A surface that mixes hydrocarbon with charge poses a double problem for a binder. Its nonpolar side chains must be covered closely enough to exclude water, while any polar group covered along with them needs a new partner. This site, on a DUF1878 family protein from Spirochaetaceae, was of that kind: a largely helical surface where leucines lay among aromatic, amide, acidic and basic residues. All structures and binding effects described here were predicted by computation, and none was measured.

The target sequence was: MTDKKRLFIKILKVELEETREDTLLLIEIYKSRYTNREIRQYVQLENEALLEREMHCLDKMVPELEKFPIDEYEDKDSFIQGLSVFLKSFVEENQFPKAVFLLAERKIQKVVKYIY

The starting design, a 71-residue minibinder, was: SKELAKKALKQFKENGPAEFADFLVELFEMGFTDEDIEDLEDIDFDEFDFDDDEKDFLKGYIEIIKRYFAN

In silico complex, binder last:
Amino acid sequence: MTDKKRLFIKILKVELEETREDTLLLIEIYKSRYTNREIRQYVQLENEALLEREMHCLDKMVPELEKFPIDEYEDKDSFIQGLSVFLKSFVEENQFPKAVFLLAERKIQKVVKYIY
Amino acid sequence: SKELAKKALKQFKENGPAEFADFLVELFEMGFTDEDIEDLEDIDFDEFDFDDDEKDFLKGYIEIIKRYFAN
Repeated sequence: MTDKKRLFIKILKVELEETREDTLLLIEIYKSRYTNREIRQYVQLENEALLEREMHCLDKMVPELEKFPIDEYEDKDSFIQGLSVFLKSFVEENQFPKAVFLLAERKIQKVVKYIY
Repeated sequence: SKELAKKALKQFKENGPAEFADFLVELFEMGFTDEDIEDLEDIDFDEFDFDDDEKDFLKGYIEIIKRYFAN
């Protein structure tokens, strides 16, 4: 019960950290494409700016999960829904890109399959 | 649908990259699929007066979005 919820949060943090690393790799790919003259500077800088905002959100989201009140939820479905609402509110309140919530939601569903 | 994909491109043209990105997210919340993203790639950019930077940005960001929603 509570041990599964704690495990869920630990695994979700790992998944979000991996997503952050993937975003960083994508930023480096765009820098490389510019260096190799495959894209112009406008394209590299505009995509990088979007990706950096997304990466910044992920950086803040991982420690924010420590604030999620896992003990307020008795059953799986209410826990998962509450977590999804918590992360959506975090993204919206801080004006982070909406895409990060969808990435986090996909990771939540992935962890559901691992644990439940 | 091609109509939603055309709306997305109008959003980019009229409001810029950040609003385009947010509009694509809204489409996915409404049930926009990987096939609908392919419709976006297939839309004839000739209907819009996009310059080369805009076309290359769109292709790049569509690639990013597809990565987010693969699986």

The binder presented two helices to the site. From helix 2, D22, V25 and E26 gathered around target K98. Helix 4 ran from D53, paired with target R40, through F57, Y61 and I64 to Y68 and F69, which lay near target R106. Each mutant was compared with the parent sequence, meaning the best design up to that point.

The predicted outcome for I64F, relative to the parent sequence, was a loss of binding. I64, on helix 4, had rested against target Y30, N47 and L51, and the mutant could not be placed reliably on the target. A rigid aromatic ring may have been too bulky for the space among those residues.

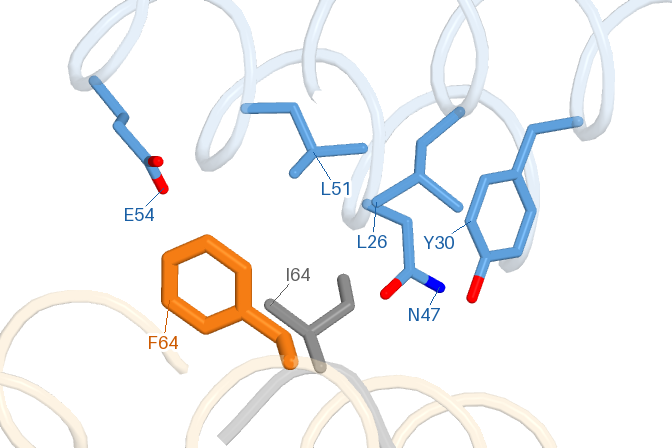
Close-up of I64F with target L26, Y30, N47, L51 and E54, showing the old side chain in gray, the new one in orange and target residues in blue. The close-ups each come from a single predicted structure, whose polar contacts are dashed; the description keeps to bonds found in a majority of the models.

The I64V substitution reduced predicted affinity for the target. Valine keeps the branching of isoleucine but is one carbon shorter, and again no dependable pose emerged. It may have fallen short of target Y30, N47 and L51, which suggested that the position needed reach without excessive bulk.

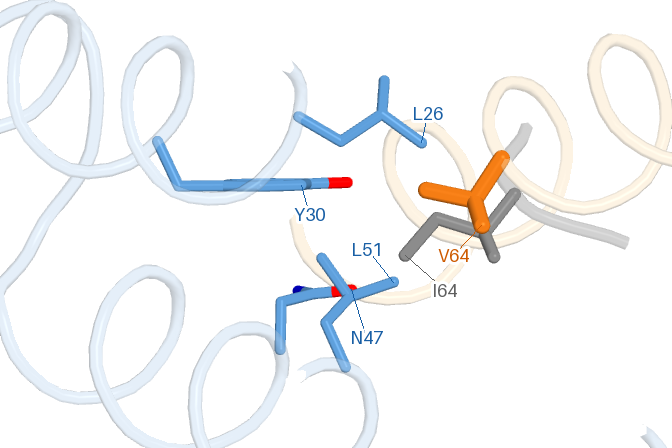
Close-up of I64V with target L26, Y30, N47 and L51.

The computed verdict on Y61L was detrimental. The binder's tyrosine, also on helix 4, had lain against target L50, and with leucine the arrangement of the complex became uncertain. Hydrophobic character alone was apparently insufficient, perhaps because the smaller side chain offered neither a broad ring face nor a hydroxyl.

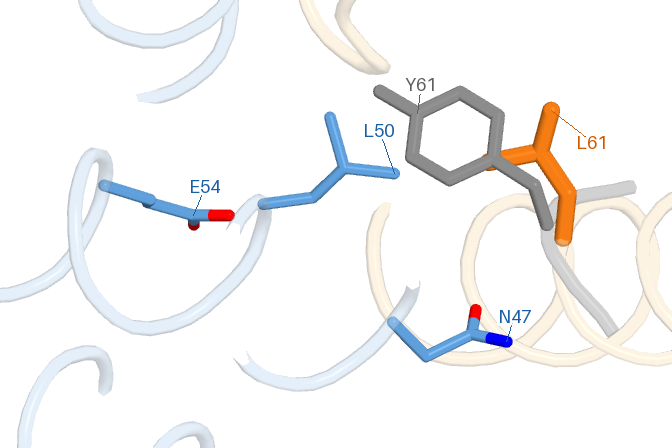
Close-up of Y61L with target N47, L50 and E54.

For E63K, the predicted binding call was a loss. E63 had formed a salt bridge from helix 4 to target R33, and the mutant had no well-defined pose. Reversing the charge probably replaced an attraction with a repulsion.

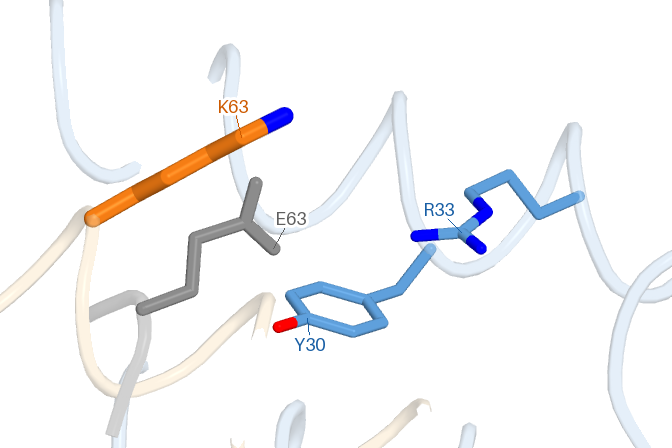
Close-up of E63K with target Y30 and R33.

What G60A produced in the model was essentially unaltered binding. The backbone hydrogen bond from this helix 4 position to target Y30 survived, and the new methyl group touched the same tyrosine. There was evidently room for a side chain, but the small added contact brought no clear benefit, and glycine was retained.

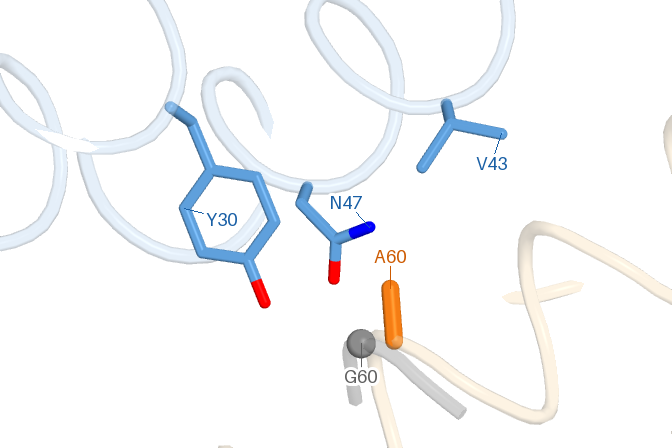
Close-up of G60A with target Y30, V43 and N47.

The predicted outcome for E26Q was a loss against the parent sequence. E26, on helix 2, had made a salt bridge with target K98, and the mutant could not be positioned with confidence. Since glutamine has nearly the shape of glutamate, the missing negative charge was the likely cause.

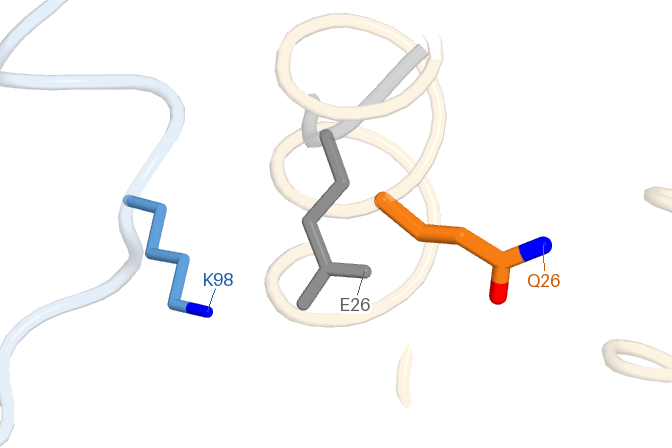
Close-up of E26Q with target K98, the mutant overlaid on the pose of the earlier design.

The D49G substitution enhanced predicted affinity and gave a new parent sequence. Neither residue at this loop position made a lasting contact with the target. Elsewhere, binder Y61 gained a hydrogen bond to target E54, while the G60 bond to target Y30, the E63 bridge to target R33 and the I64 contact with target N47 disappeared. These exchanges did not readily explain the gain, although a more flexible loop might have let helix 4 settle differently.

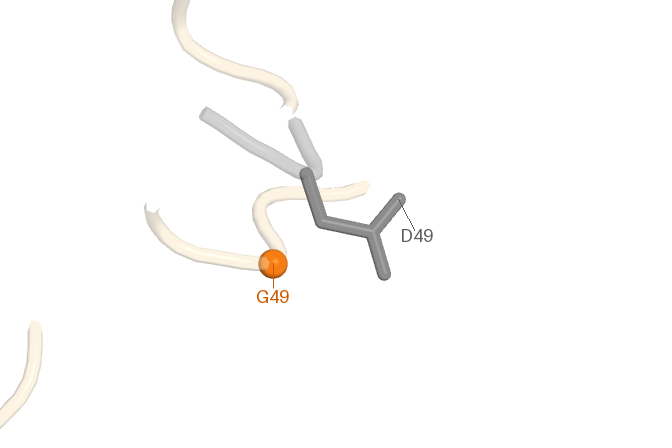
Close-up of D49G, with no target residue near enough to be drawn.

For A18G+D22E+V25I+E26K, the computed verdict was strongly detrimental. All four positions lay on helix 2. A18 had grazed target L50 and R53, D22 had bonded to the backbone of target K98, V25 had fitted against target K98, A99 and L102, and E26 had paired with the K98 charge. No reliable pose remained. Placing a lysine opposite a lysine was a plausible cause, consistent with E26Q, but a helix-destabilizing glycine and two lengthened side chains could also have contributed.

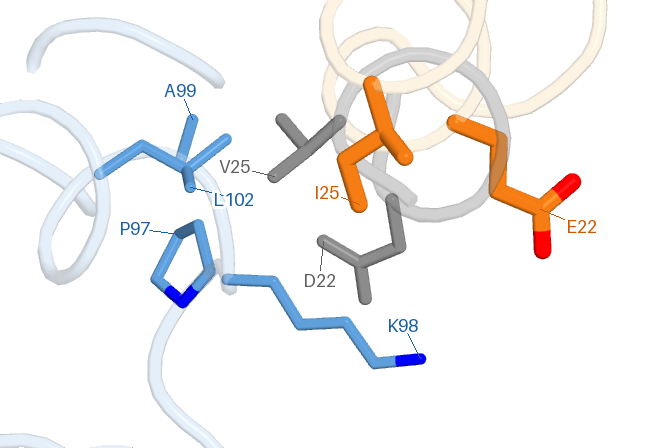
Close-up of V25I and D22E with target P97, K98, A99 and L102.

The predicted binding call for V25S+G60E+Y68R was a gain, and all three mutations were carried forward. On helix 2, S25 kept valine's contact with target K98 but gave up A99 and L102. On helix 4, G60 had only brushed the surface, whereas E60 hydrogen-bonded to target Y30, lay against Y30 and V43, and formed a salt bridge with R33. R68 replaced the tyrosine's hydrogen bond to target E54 with a salt bridge, keeping the contacts with L103 and R106 but losing A99.

Nearby, binder E29 paired with target K88, while Y61 lost its bond to target E54 and I64 left target L51. Better charge complementarity was a reasonable interpretation, though no single mutation could be credited.

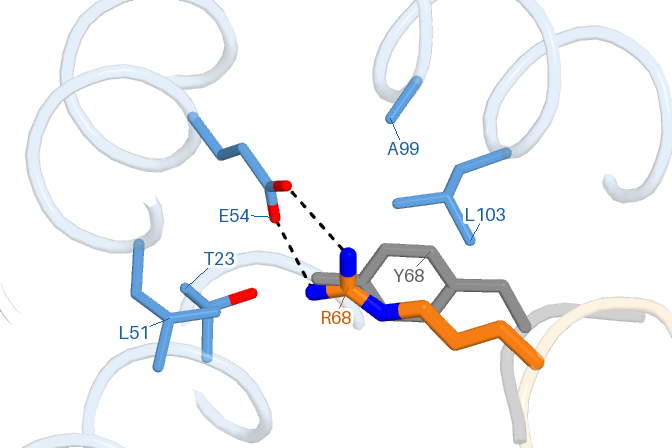
Close-up of Y68R with target T23, L51, E54, A99 and L103.

What T33D+D36T+E60F produced was little change in predicted binding, and the parent sequence stood. D33, in a binder loop, gained a salt bridge with target R106 where threonine had made no steady contact, and position 36 on helix 3 stayed clear of the target. F60 gave up the glutamate's bridge to target R33 but covered Y30, I39 and V43 and bonded to Y30 through its backbone. A few contacts elsewhere also lapsed. Gains and losses may have cancelled, so the mutant did not establish that the two side chains at position 60 were equivalent.

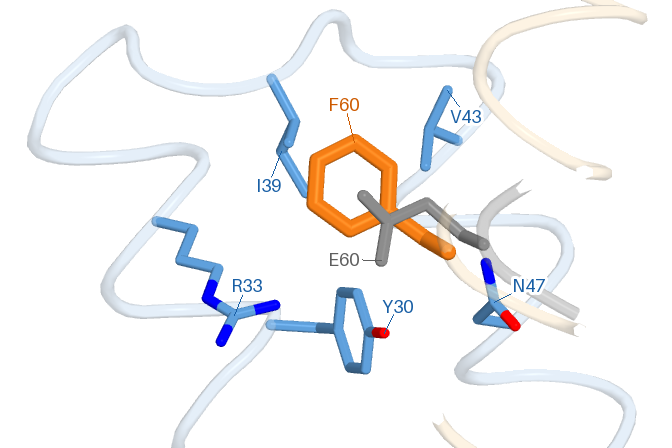
Close-up of E60F with target Y30, R33, I39, V43 and N47.

Relative to the parent sequence, the predicted outcome for E29K was a loss. Both side chains at this helix 2 position touched target L102, but the salt bridge with target K88 gave way to two positive charges in close proximity. That repulsion probably outweighed a new contact between binder S25 and target A99.

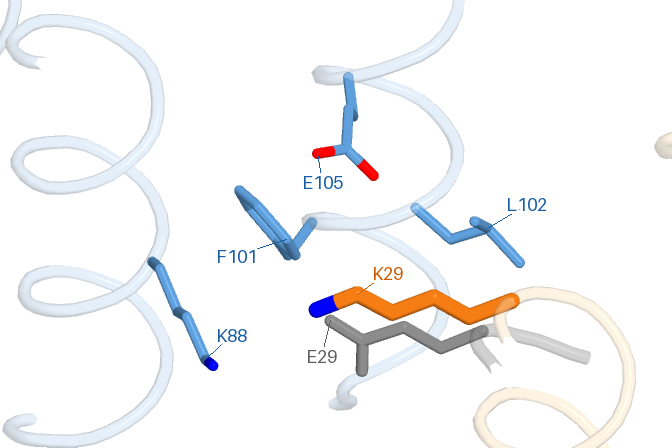
Close-up of E29K with target K88, F101, L102 and E105.

The I64Q substitution enhanced predicted affinity and entered the parent sequence. By this stage I64 lay against target L26 and Y30. Glutamine preserved the L26 contact and added hydrogen bonds to Y30 and N47, with small shifts in packing at binder R68 and F69. Its slender chain apparently supplied reach, and its amide could satisfy polar groups that a hydrocarbon could only cover. Phenylalanine and valine, tested in the starting design, had offered no such bonds.

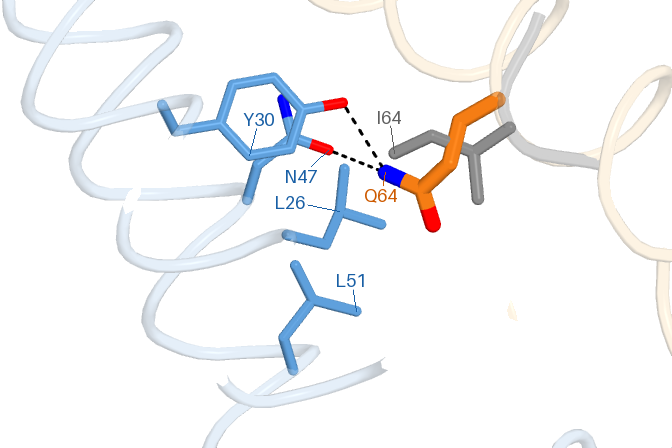
Close-up of I64Q with target L26, Y30, N47 and L51.

The computed verdict on F69L was beneficial, and leucine was kept. At the end of helix 4, F69 had touched target A99, L102 and L103. L69 lay against L102 and R106 and retained the backbone hydrogen bond to R106, while neighboring binder R68 regained target L103. The smaller, more flexible side chain may have allowed the two binder residues to fit together better on this nonpolar patch.

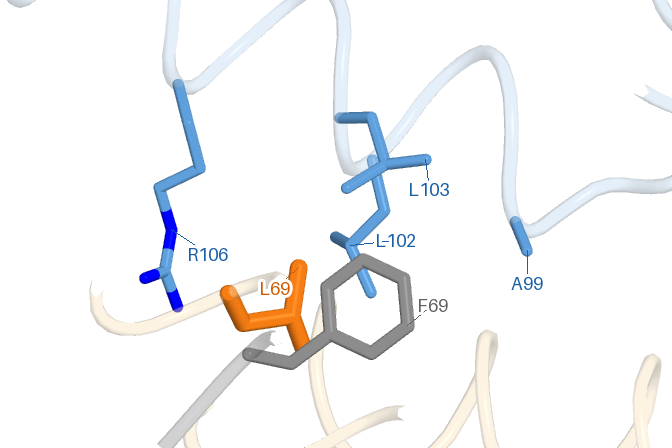
Close-up of F69L with target A99, L102, L103 and R106.

For A21I, the predicted binding call was a large loss. A21, on helix 2, had only skimmed target L50, and isoleucine made fuller contact with it, so the contacts alone did not account for the result. A bulky, beta-branched residue may have crowded the interface or strained the binder's own helices.

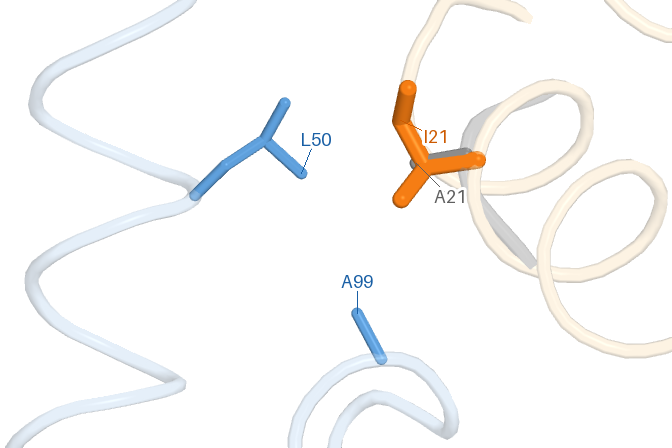
Close-up of A21I with target L50 and A99.

What N71S produced was no appreciable change in predicted binding, and it was not adopted. Neither asparagine nor serine at the binder's C-terminus engaged the target steadily, so exchanging one small polar group for another probably mattered little.

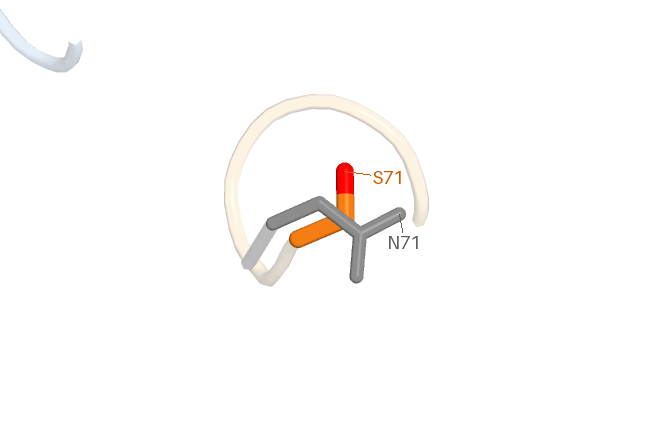
Close-up of N71S, with no target residue within drawing distance.

The predicted outcome for K7E+F28I+I37L+D51S was a gain, and this mutant became the parent sequence. Only position 28, on helix 2, touched the target, meeting L102 both as phenylalanine and as isoleucine. Positions 7 on helix 1, 37 on helix 3 and 51 in a loop made no persistent contact before or after. Binder S25 gained target L102 and binder L69 gained target L103, which suggested closer packing around these leucines, but the contributions of the four mutations could not be separated.

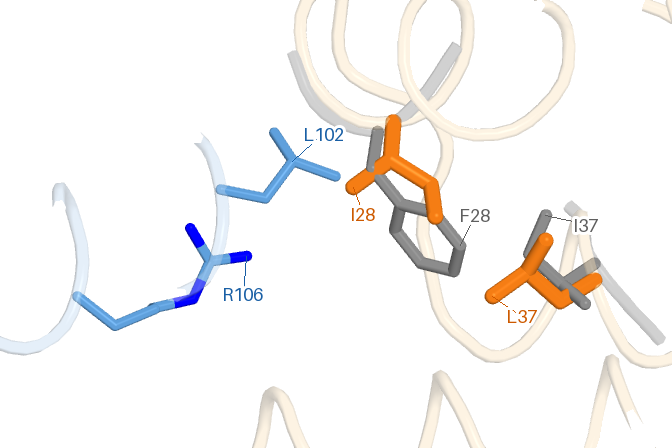
Close-up of F28I and I37L with target L102 and R106.

The binder substitution E54K was neutral with respect to predicted affinity and was not retained. Both glutamate and lysine at this helix 4 position leaned on target Y42, although the backbone hydrogen bond from binder D52 to target R40 was lost. With no salt bridge at stake, the contact probably depended on the methylene groups common to both side chains.

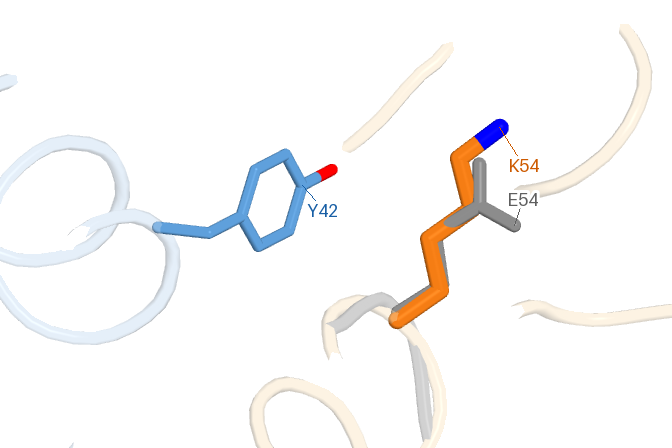
Close-up of binder E54K with target Y42.

The best design overall was therefore K7E+V25S+F28I+I37L+D49G+D51S+G60E+I64Q+Y68R+F69L. It had a confidently modelled interface and was predicted to bind far better than the starting design.

Its sequence was: SKELAKEALKQFKENGPAEFADFLSELIEMGFTDEDLEDLEDIDFDEFGFSDDEKDFLKEYIEQIKRRLAN

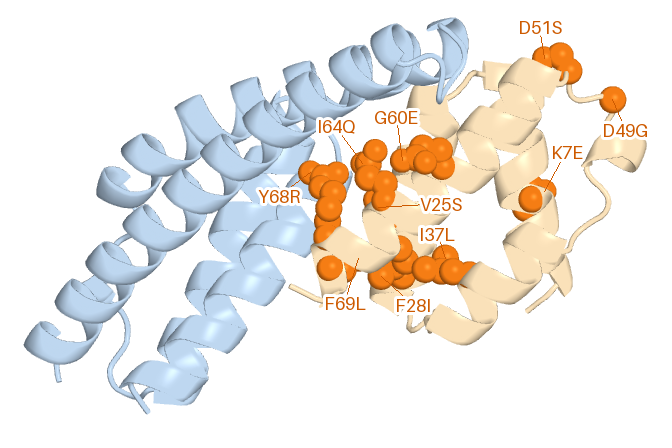
The whole final complex, with the target in pale blue, the binder in pale orange and the side chains that differ from the start as orange spheres.

Taken together, the predictions favored a binder that answered the target's charges and covered its leucines with side chains of well-matched size. On helix 2, they favored acids at 26 and 29, facing target K98 and K88, and a small residue at 21. D22 and S25 bonded to the target backbone at K98 and A99, and I28 covered target L102. On helix 4, the favored design set D53 and D56 against target R40, E60 against R33 and R68 against E54, although none of these pairs was tested alone. The aromatic rings of F57 and Y61 covered target L50, a glutamine at 64 bonded to target Y30 and N47, and a leucine at 69 met target L102, L103 and R106.

The changes to avoid, by the same predictions, were removing or reversing an acid paired with a target lysine or arginine, enlarging position 21 to isoleucine, trading the ring at 61 for leucine, and placing valine or phenylalanine at 64.